Researcher: The target is the bleomycin resistance protein from unclassified Caldilineaceae: MTDTAKFLVSTCIVPCNDLPKSRDFYVDLGFEISYEQADYAILRKDDVSLHVTFSEGWYIDPKLNNTQIRIETDNVDALYAKCQELDIIHPNGPLALKPWGSKEFTILDPDNACIAFYQEMA

The starting minibinder is: QRRPTVAELLARAPDDLEALERAVTIAWWNSLGYGPSDRDEDGRPPEEQVADLFKKNPELLERFRAWRRR

Co-folded model of the target and the binder:
Amino acid sequence: MTDTAKFLVSTCIVPCNDLPKSRDFYVDLGFEISYEQADYAILRKDDVSLHVTFSEGWYIDPKLNNTQIRIETDNVDALYAKCQELDIIHPNGPLALKPWGSKEFTILDPDNACIAFYQEMA
Amino acid sequence: QRRPTVAELLARAPDDLEALERAVTIAWWNSLGYGPSDRDEDGRPPEEQVADLFKKNPELLERFRAWRRR
Repeated sequence: MTDTAKFLVSTCIVPCNDLPKSRDFYVDLGFEISYEQADYAILRKDDVSLHVTFSEGWYIDPKLNNTQIRIETDNVDALYAKCQELDIIHPNGPLALKPWGSKEFTILDPDNACIAFYQEMA
Repeated sequence: QRRPTVAELLARAPDDLEALERAVTIAWWNSLGYGPSDRDEDGRPPEEQVADLFKKNPELLERFRAWRRR
């Protein structure tokens, strides 16, 4: 028997000011709802899962939101085109080949959480 | 105790890939307009400092990318 332990997965829980608005944002991005209540949603796309949570009385100032998420994708160009149509690209984060070898861009969710999508370029 | 600058982190390459990872993360965040600017003596922002390092050291870039993947 082994007495070692593997960590298998972590899940990002994104706070929001307006649960239906944030839920719809992530659905438009391509996530599917697997669970939802008035103050909580569980969303999945392929192997990626994220949760959205609302807490009454806990305001998230968008100018101070430091949520940072990076998601690897196998097709950053197609995802970028979709996000341009949705008009959600971070103004300083358009698609670019970065000096660290990935092609990536960044979006802003409704409360200004930053989500980068990247693809490693072989 | 104070946060190292991007230049200080990059100076630890090629032997300290964790410092390099931290510098790259700072450069990404700064490129979005956040955090303190860690401009070098020539006024270059963090992303340009990282770009210069990897341009001069393409084998370091390949080693960093390989190390970075889990």

All structures and binding outcomes here are computed predictions, not measurements.

Is the effect of W28V/L32T/R65W on the binder's affinity positive, negative, or null?

Modeller: Strongly negative, by prediction. In the starting binder, W28 rests against target Q68, R70, W100 and A116, L32 against target H90 and T106, and R65 forms a salt bridge with target E120. The variant cannot be placed reliably. Smaller side chains on helix 2 and a lost charge on helix 4 could both contribute.

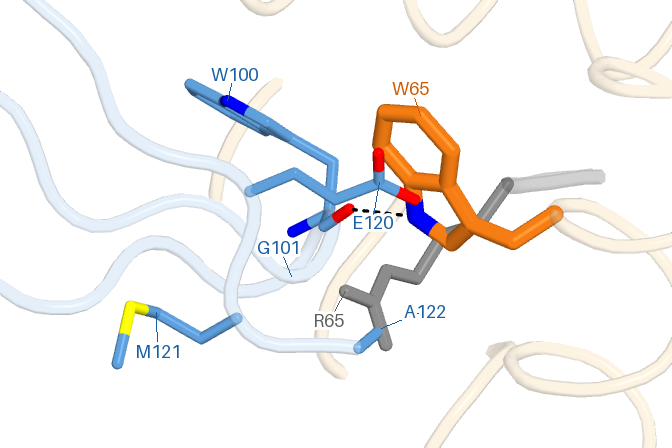
R65W near target W100, E120 and M121, with the old side chain gray, the new one orange and target residues blue. Dashes in these pictures mark polar contacts in a single prediction; the text follows the consensus of the predictions, so the two can differ.

Researcher: True or false: S31H/L61I/R69H strengthens binding.

Modeller: False; predicted binding gets weaker. Binder L61 lies against target W100, which isoleucine, branching closer to the backbone, only grazes. H69 meets target E120 but lacks arginine's salt bridge to target E72. Position 31 stays marginal. Binder F64 gains contact with target W100 while binder A27 loses it, so several shifts may matter.

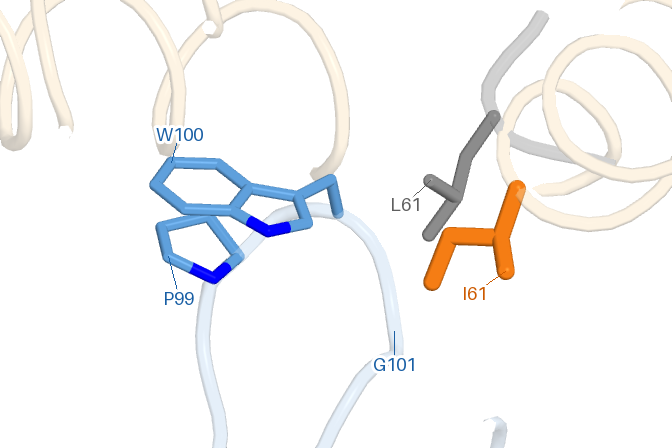
L61I beside target P99, W100 and G101.

Researcher: Describe how E47L/R65E binds compared with the best design so far.

Modeller: It is predicted to bind more weakly. On helix 3, L47 gives up a salt bridge to target K98 and adds contact with target W100. E65 loses arginine's salt bridge to target E120 and its hydrogen bond to the target's M121 backbone. An acid probably suits that acidic neighbourhood poorly.

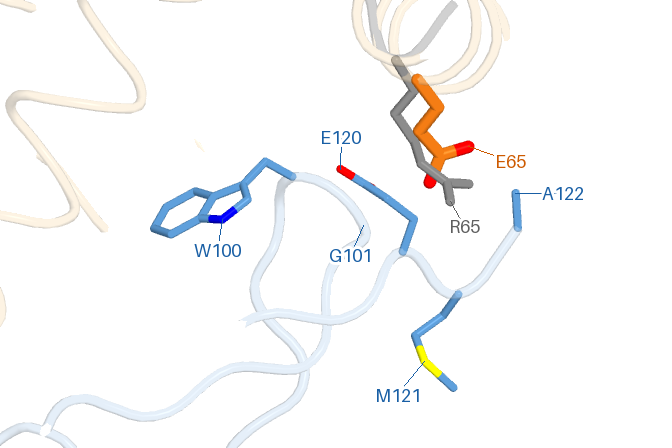
R65E with target G101, E120 and M121.

Researcher: Judge S31N/P45S/E47D: does binding drop?

Modeller: Yes, it drops in the prediction. Aspartate is shorter than glutamate, and binder D47 loses the bridge to target K98 and only brushes target P99. That is a plausible cause, since binder N31 remains peripheral and loop position 45 has no lasting target contact.

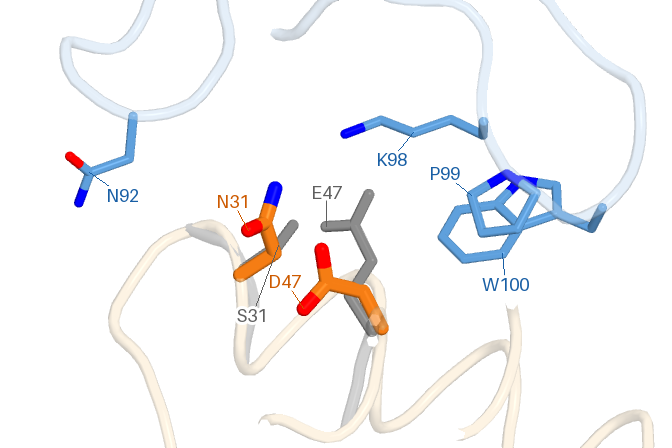
E47D and S31N near target N92, K98 and P99.

Researcher: Does W29Y/L61M undermine what the best design so far does well?

Modeller: Yes, modelled binding weakens. Binder W29 spans target Q68 and C114, whereas the smaller tyrosine keeps only Q68. The flexible M61 also loses leucine's close fit against target W100. Either loss could be responsible.

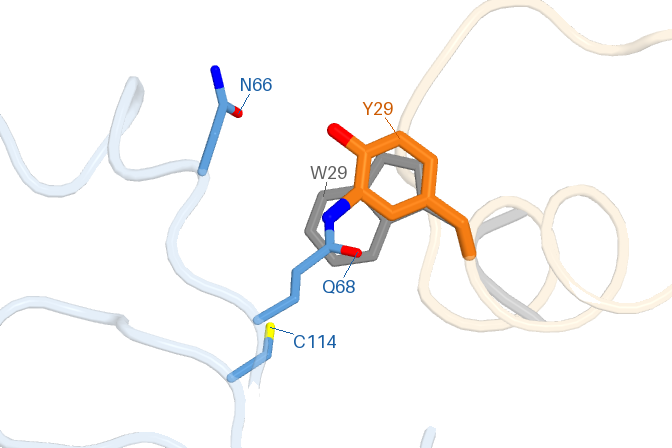
W29Y with target N66, Q68 and C114.

Researcher: After A51L/F54V, does binding go down?

Modeller: No, it is predicted to stay about level. Binder L51 keeps alanine's contact with target P99, while V54 loses phenylalanine's packing against target P99 and W100. Binder R68 gains a salt bridge to target E120 as binder R65 loses contact with target G101 and M121. Gains and losses may cancel, and the starting design remains the best so far.

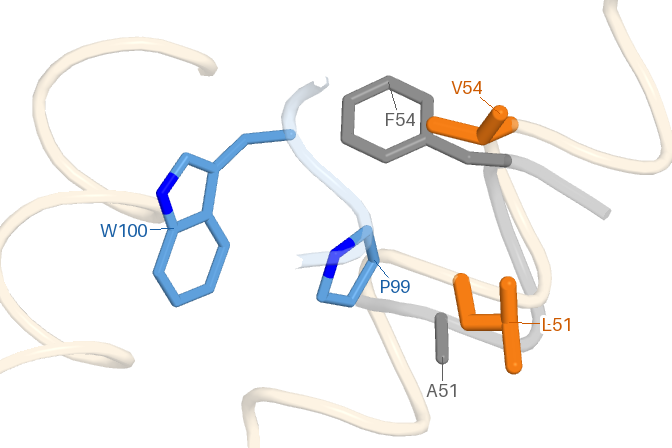
F54V and A51L beside target P99 and W100.

Researcher: Is the effect of V24T/W29F/F54Y on affinity positive, negative, or null?

Modeller: Negative, as computed. Binder T24 still meets target W100, and Y54 still covers target P99 and W100, but each brings a hydroxyl to a largely nonpolar contact. F29, like tyrosine before it, loses target C114, which suggests that tryptophan's larger ring system provides useful reach.

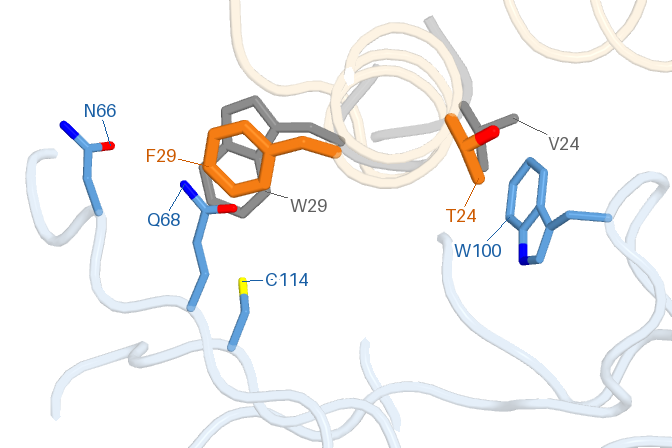
W29F and V24T with target Q68, W100 and C114.

Researcher: True or false: Y34H/E47P/L61S strengthens binding.

Modeller: False; predicted binding is much weaker, with no dependable arrangement of the complex. Binder Y34, in a loop, normally hydrogen-bonds to target H90 and lies against it and target C114. Histidine may not reach as far. Proline at 47 removes the partner of target K98, and serine at 61 offers target W100 little nonpolar surface. Their effects cannot be separated.

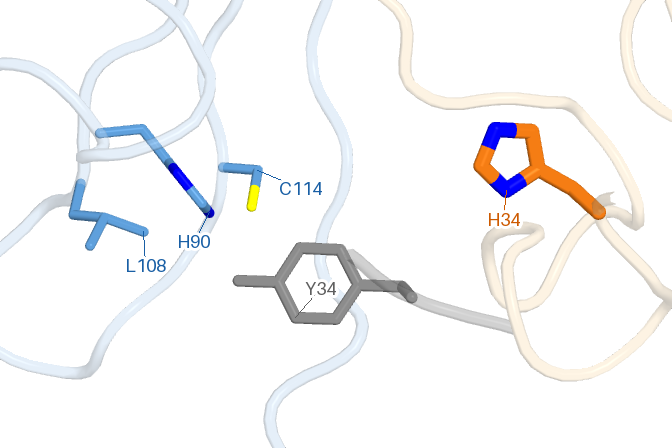
Y34H, overlaid on the earlier design's pose, with target H90, L108 and C114.

Researcher: How does L32F/F54T bind compared with the best design so far?

Modeller: Far more weakly, the prediction says, and its position on the target is uncertain. Phenylalanine may be too bulky where binder L32 fits against target H90 and T106. Threonine at 54 removes the ring covering target P99 and W100, although losing that ring is tolerated in A51L/F54V.

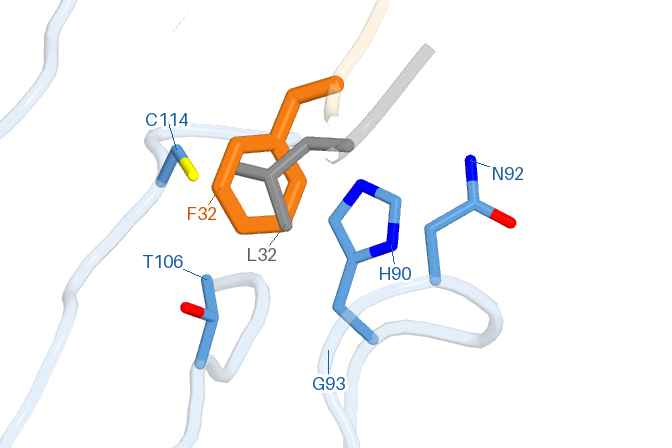
L32F among target H90, N92 and T106.

Researcher: Judge V24I/W29L: does binding drop?

Modeller: Yes, modelled binding drops. Binder I24 keeps its contact with target W100. L29 retains target Q68, but both it and binder Y34 lose target C114. Every replacement of W29 so far sheds that contact, though each comes with other changes.

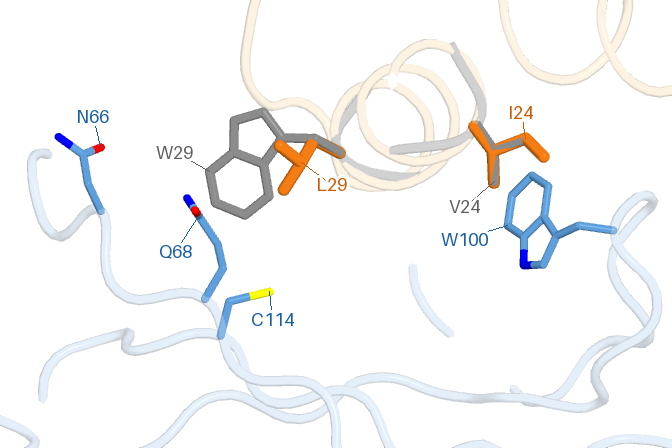
W29L and V24I near target Q68, W100 and C114.

Researcher: Does W28L/E47D/R65S undermine the best design so far?

Modeller: Yes, predicted binding falls sharply, and no reliable complex emerges. Leucine probably cannot cover what binder W28 does, from the target's strands across to its loop residue W100. The other changes shorten the acid facing target K98 and remove the positive charge facing target E120.

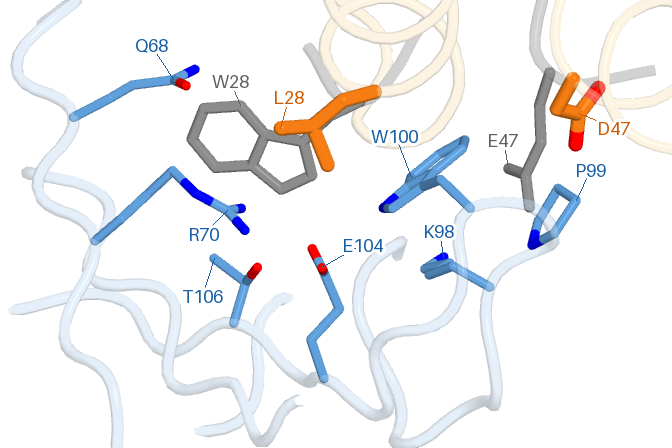
W28L and E47D with target Q68, R70, K98 and W100.

Researcher: After V24L/R69Q, does binding go down?

Modeller: Yes, it is expected to go down. Binder L24 still sits against target W100, but neutral Q69 loses the salt bridge to target E72 and finds no stable partner. That loss is a likely cause, although extra bulk at 24 could also cost something.

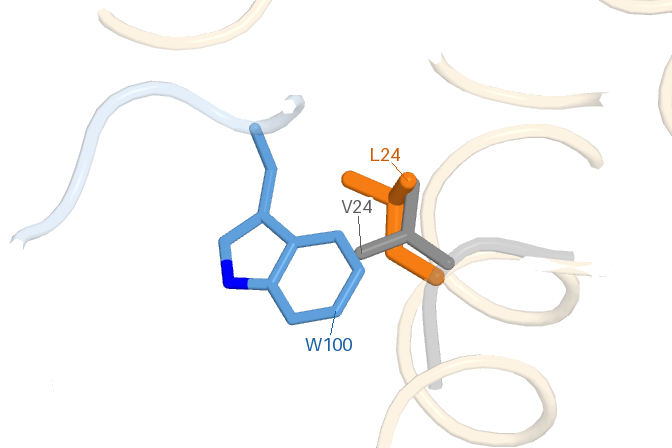
V24L beside target W100.

Researcher: Is the effect of L32N/Y34Q on affinity positive, negative, or null?

Modeller: Negative by a wide margin in the prediction, leaving no trustworthy contacts to inspect. Binder L32 and Y34 both lean on target H90, and the L32 backbone hydrogen-bonds to target N92. Polar amides probably make poor substitutes for the aliphatic and aromatic surfaces covering this patch.

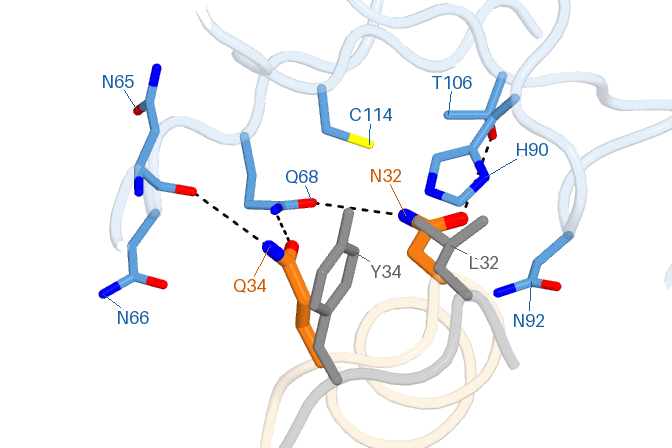
L32N and Y34Q with target H90, N92, T106 and C114.

Researcher: True or false: A51V/F54R strengthens binding.

Modeller: False; computed binding gets far weaker, and the binder has no convincing placement. Both original side chains touch target P99, and F54 also meets target W100. Arginine's charge may be costly against these rings, and valine is less suited to a helix than alanine.

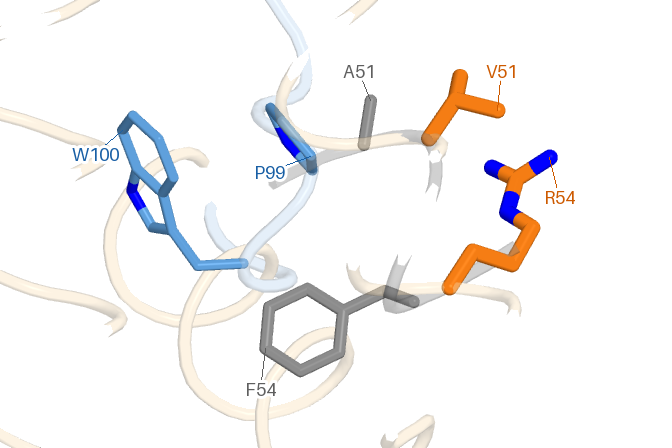
F54R and A51V, overlaid on the earlier design's pose, with target P99 and W100.

Researcher: Describe how D15Q/E47L binds compared with the best design so far.

Modeller: It is predicted to bind more tightly, and both changes carry forward. Binder L47 exchanges the salt bridge to target K98 for nonpolar packing across target P99 and W100, while binder A27 loses its W100 contact. Loop position 15 has no lasting contact before or after, so L47 is the likelier contributor, though it is not isolated. This also points to R65E as the liability in E47L/R65E.

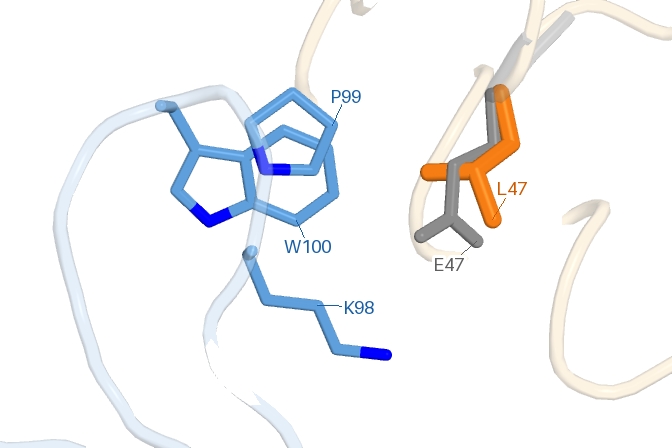
E47L with target K98, P99 and W100.

Researcher: Judge T25N/S31D/D52E on that new design: does binding drop?

Modeller: No, predicted binding climbs, making this the best design so far. Binder S31 only skims target N92, whereas D31 forms a salt bridge with target K98, the lysine that E47L leaves unpaired. That may explain the gain, despite binder W28 losing target R70. Binder positions 25 and 52 make no persistent contact either way, but indirect effects remain possible.

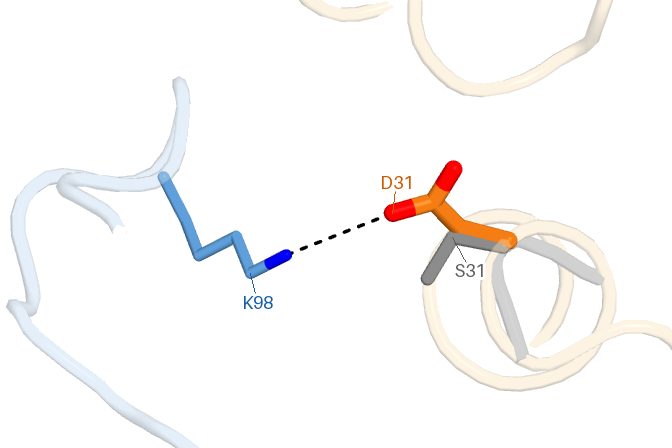
S31D with target K98.

Researcher: Does E41P/D42L/E62A undermine what that design does well?

Modeller: No, it keeps pace in predicted binding, and the changes are not kept. Binder positions 41 and 42, in a loop, and 62, on helix 4, have no stable target contact before or after, which probably explains why removing these acids matters little.

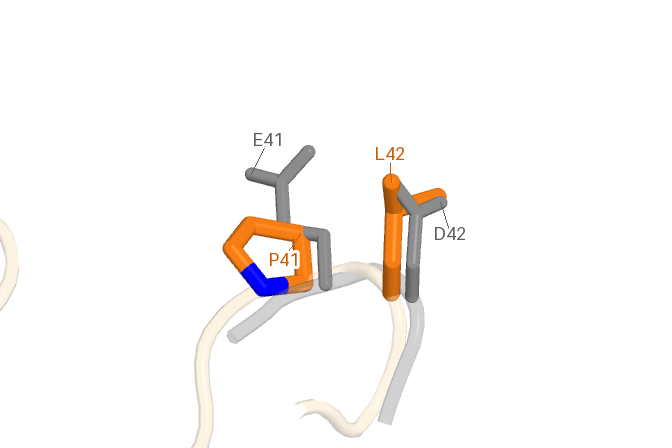
E41P and D42L, with no target residue near enough to draw.

Researcher: Which design is best overall?

Modeller: The one carrying D15Q/T25N/S31D/E47L/D52E. It is predicted to bind far better than the start, with a confidently modelled interface.

Its sequence is: QRRPTVAELLARAPQDLEALERAVNIAWWNDLGYGPSDRDEDGRPPLEQVAELFKKNPELLERFRAWRRR

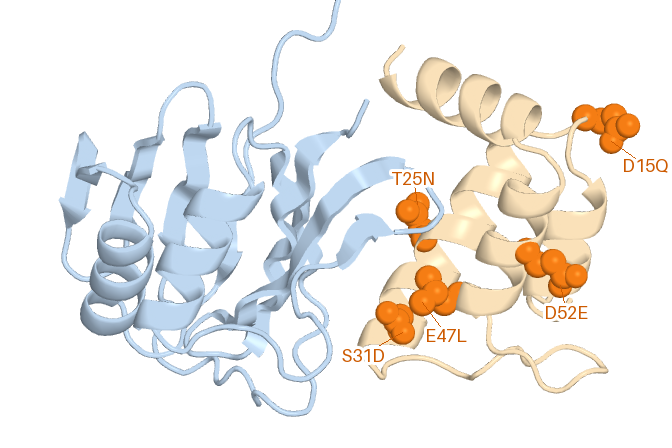
The whole final complex, with the target pale blue, the binder pale orange and side chains that differ from the start as orange spheres.

Researcher: What does this target want from a binder?

Modeller: The predictions favor nonpolar cover for the target's P99 and W100, supplied by binder V24, W28, L47, A51, F54 and L61. They favor large aromatics at binder W28 and W29 over target Q68, C114 and A116, with binder L32 and Y34 around target H90. Complementary charges surround this core: binder D31 pairs with target K98, binder R65 with target E120, and binder R69 with target E72.

Because the changes come in groups, advice on single positions is inference. The predictions argue against shrinking either binder tryptophan, making 32 polar or bulkier, replacing Y34 or L61, putting a charge at 54, or removing the positive charges at 65 and 69. At binder position 47 they favor leucine against the target's rings, with an acid at 31 taking over the pairing with target K98.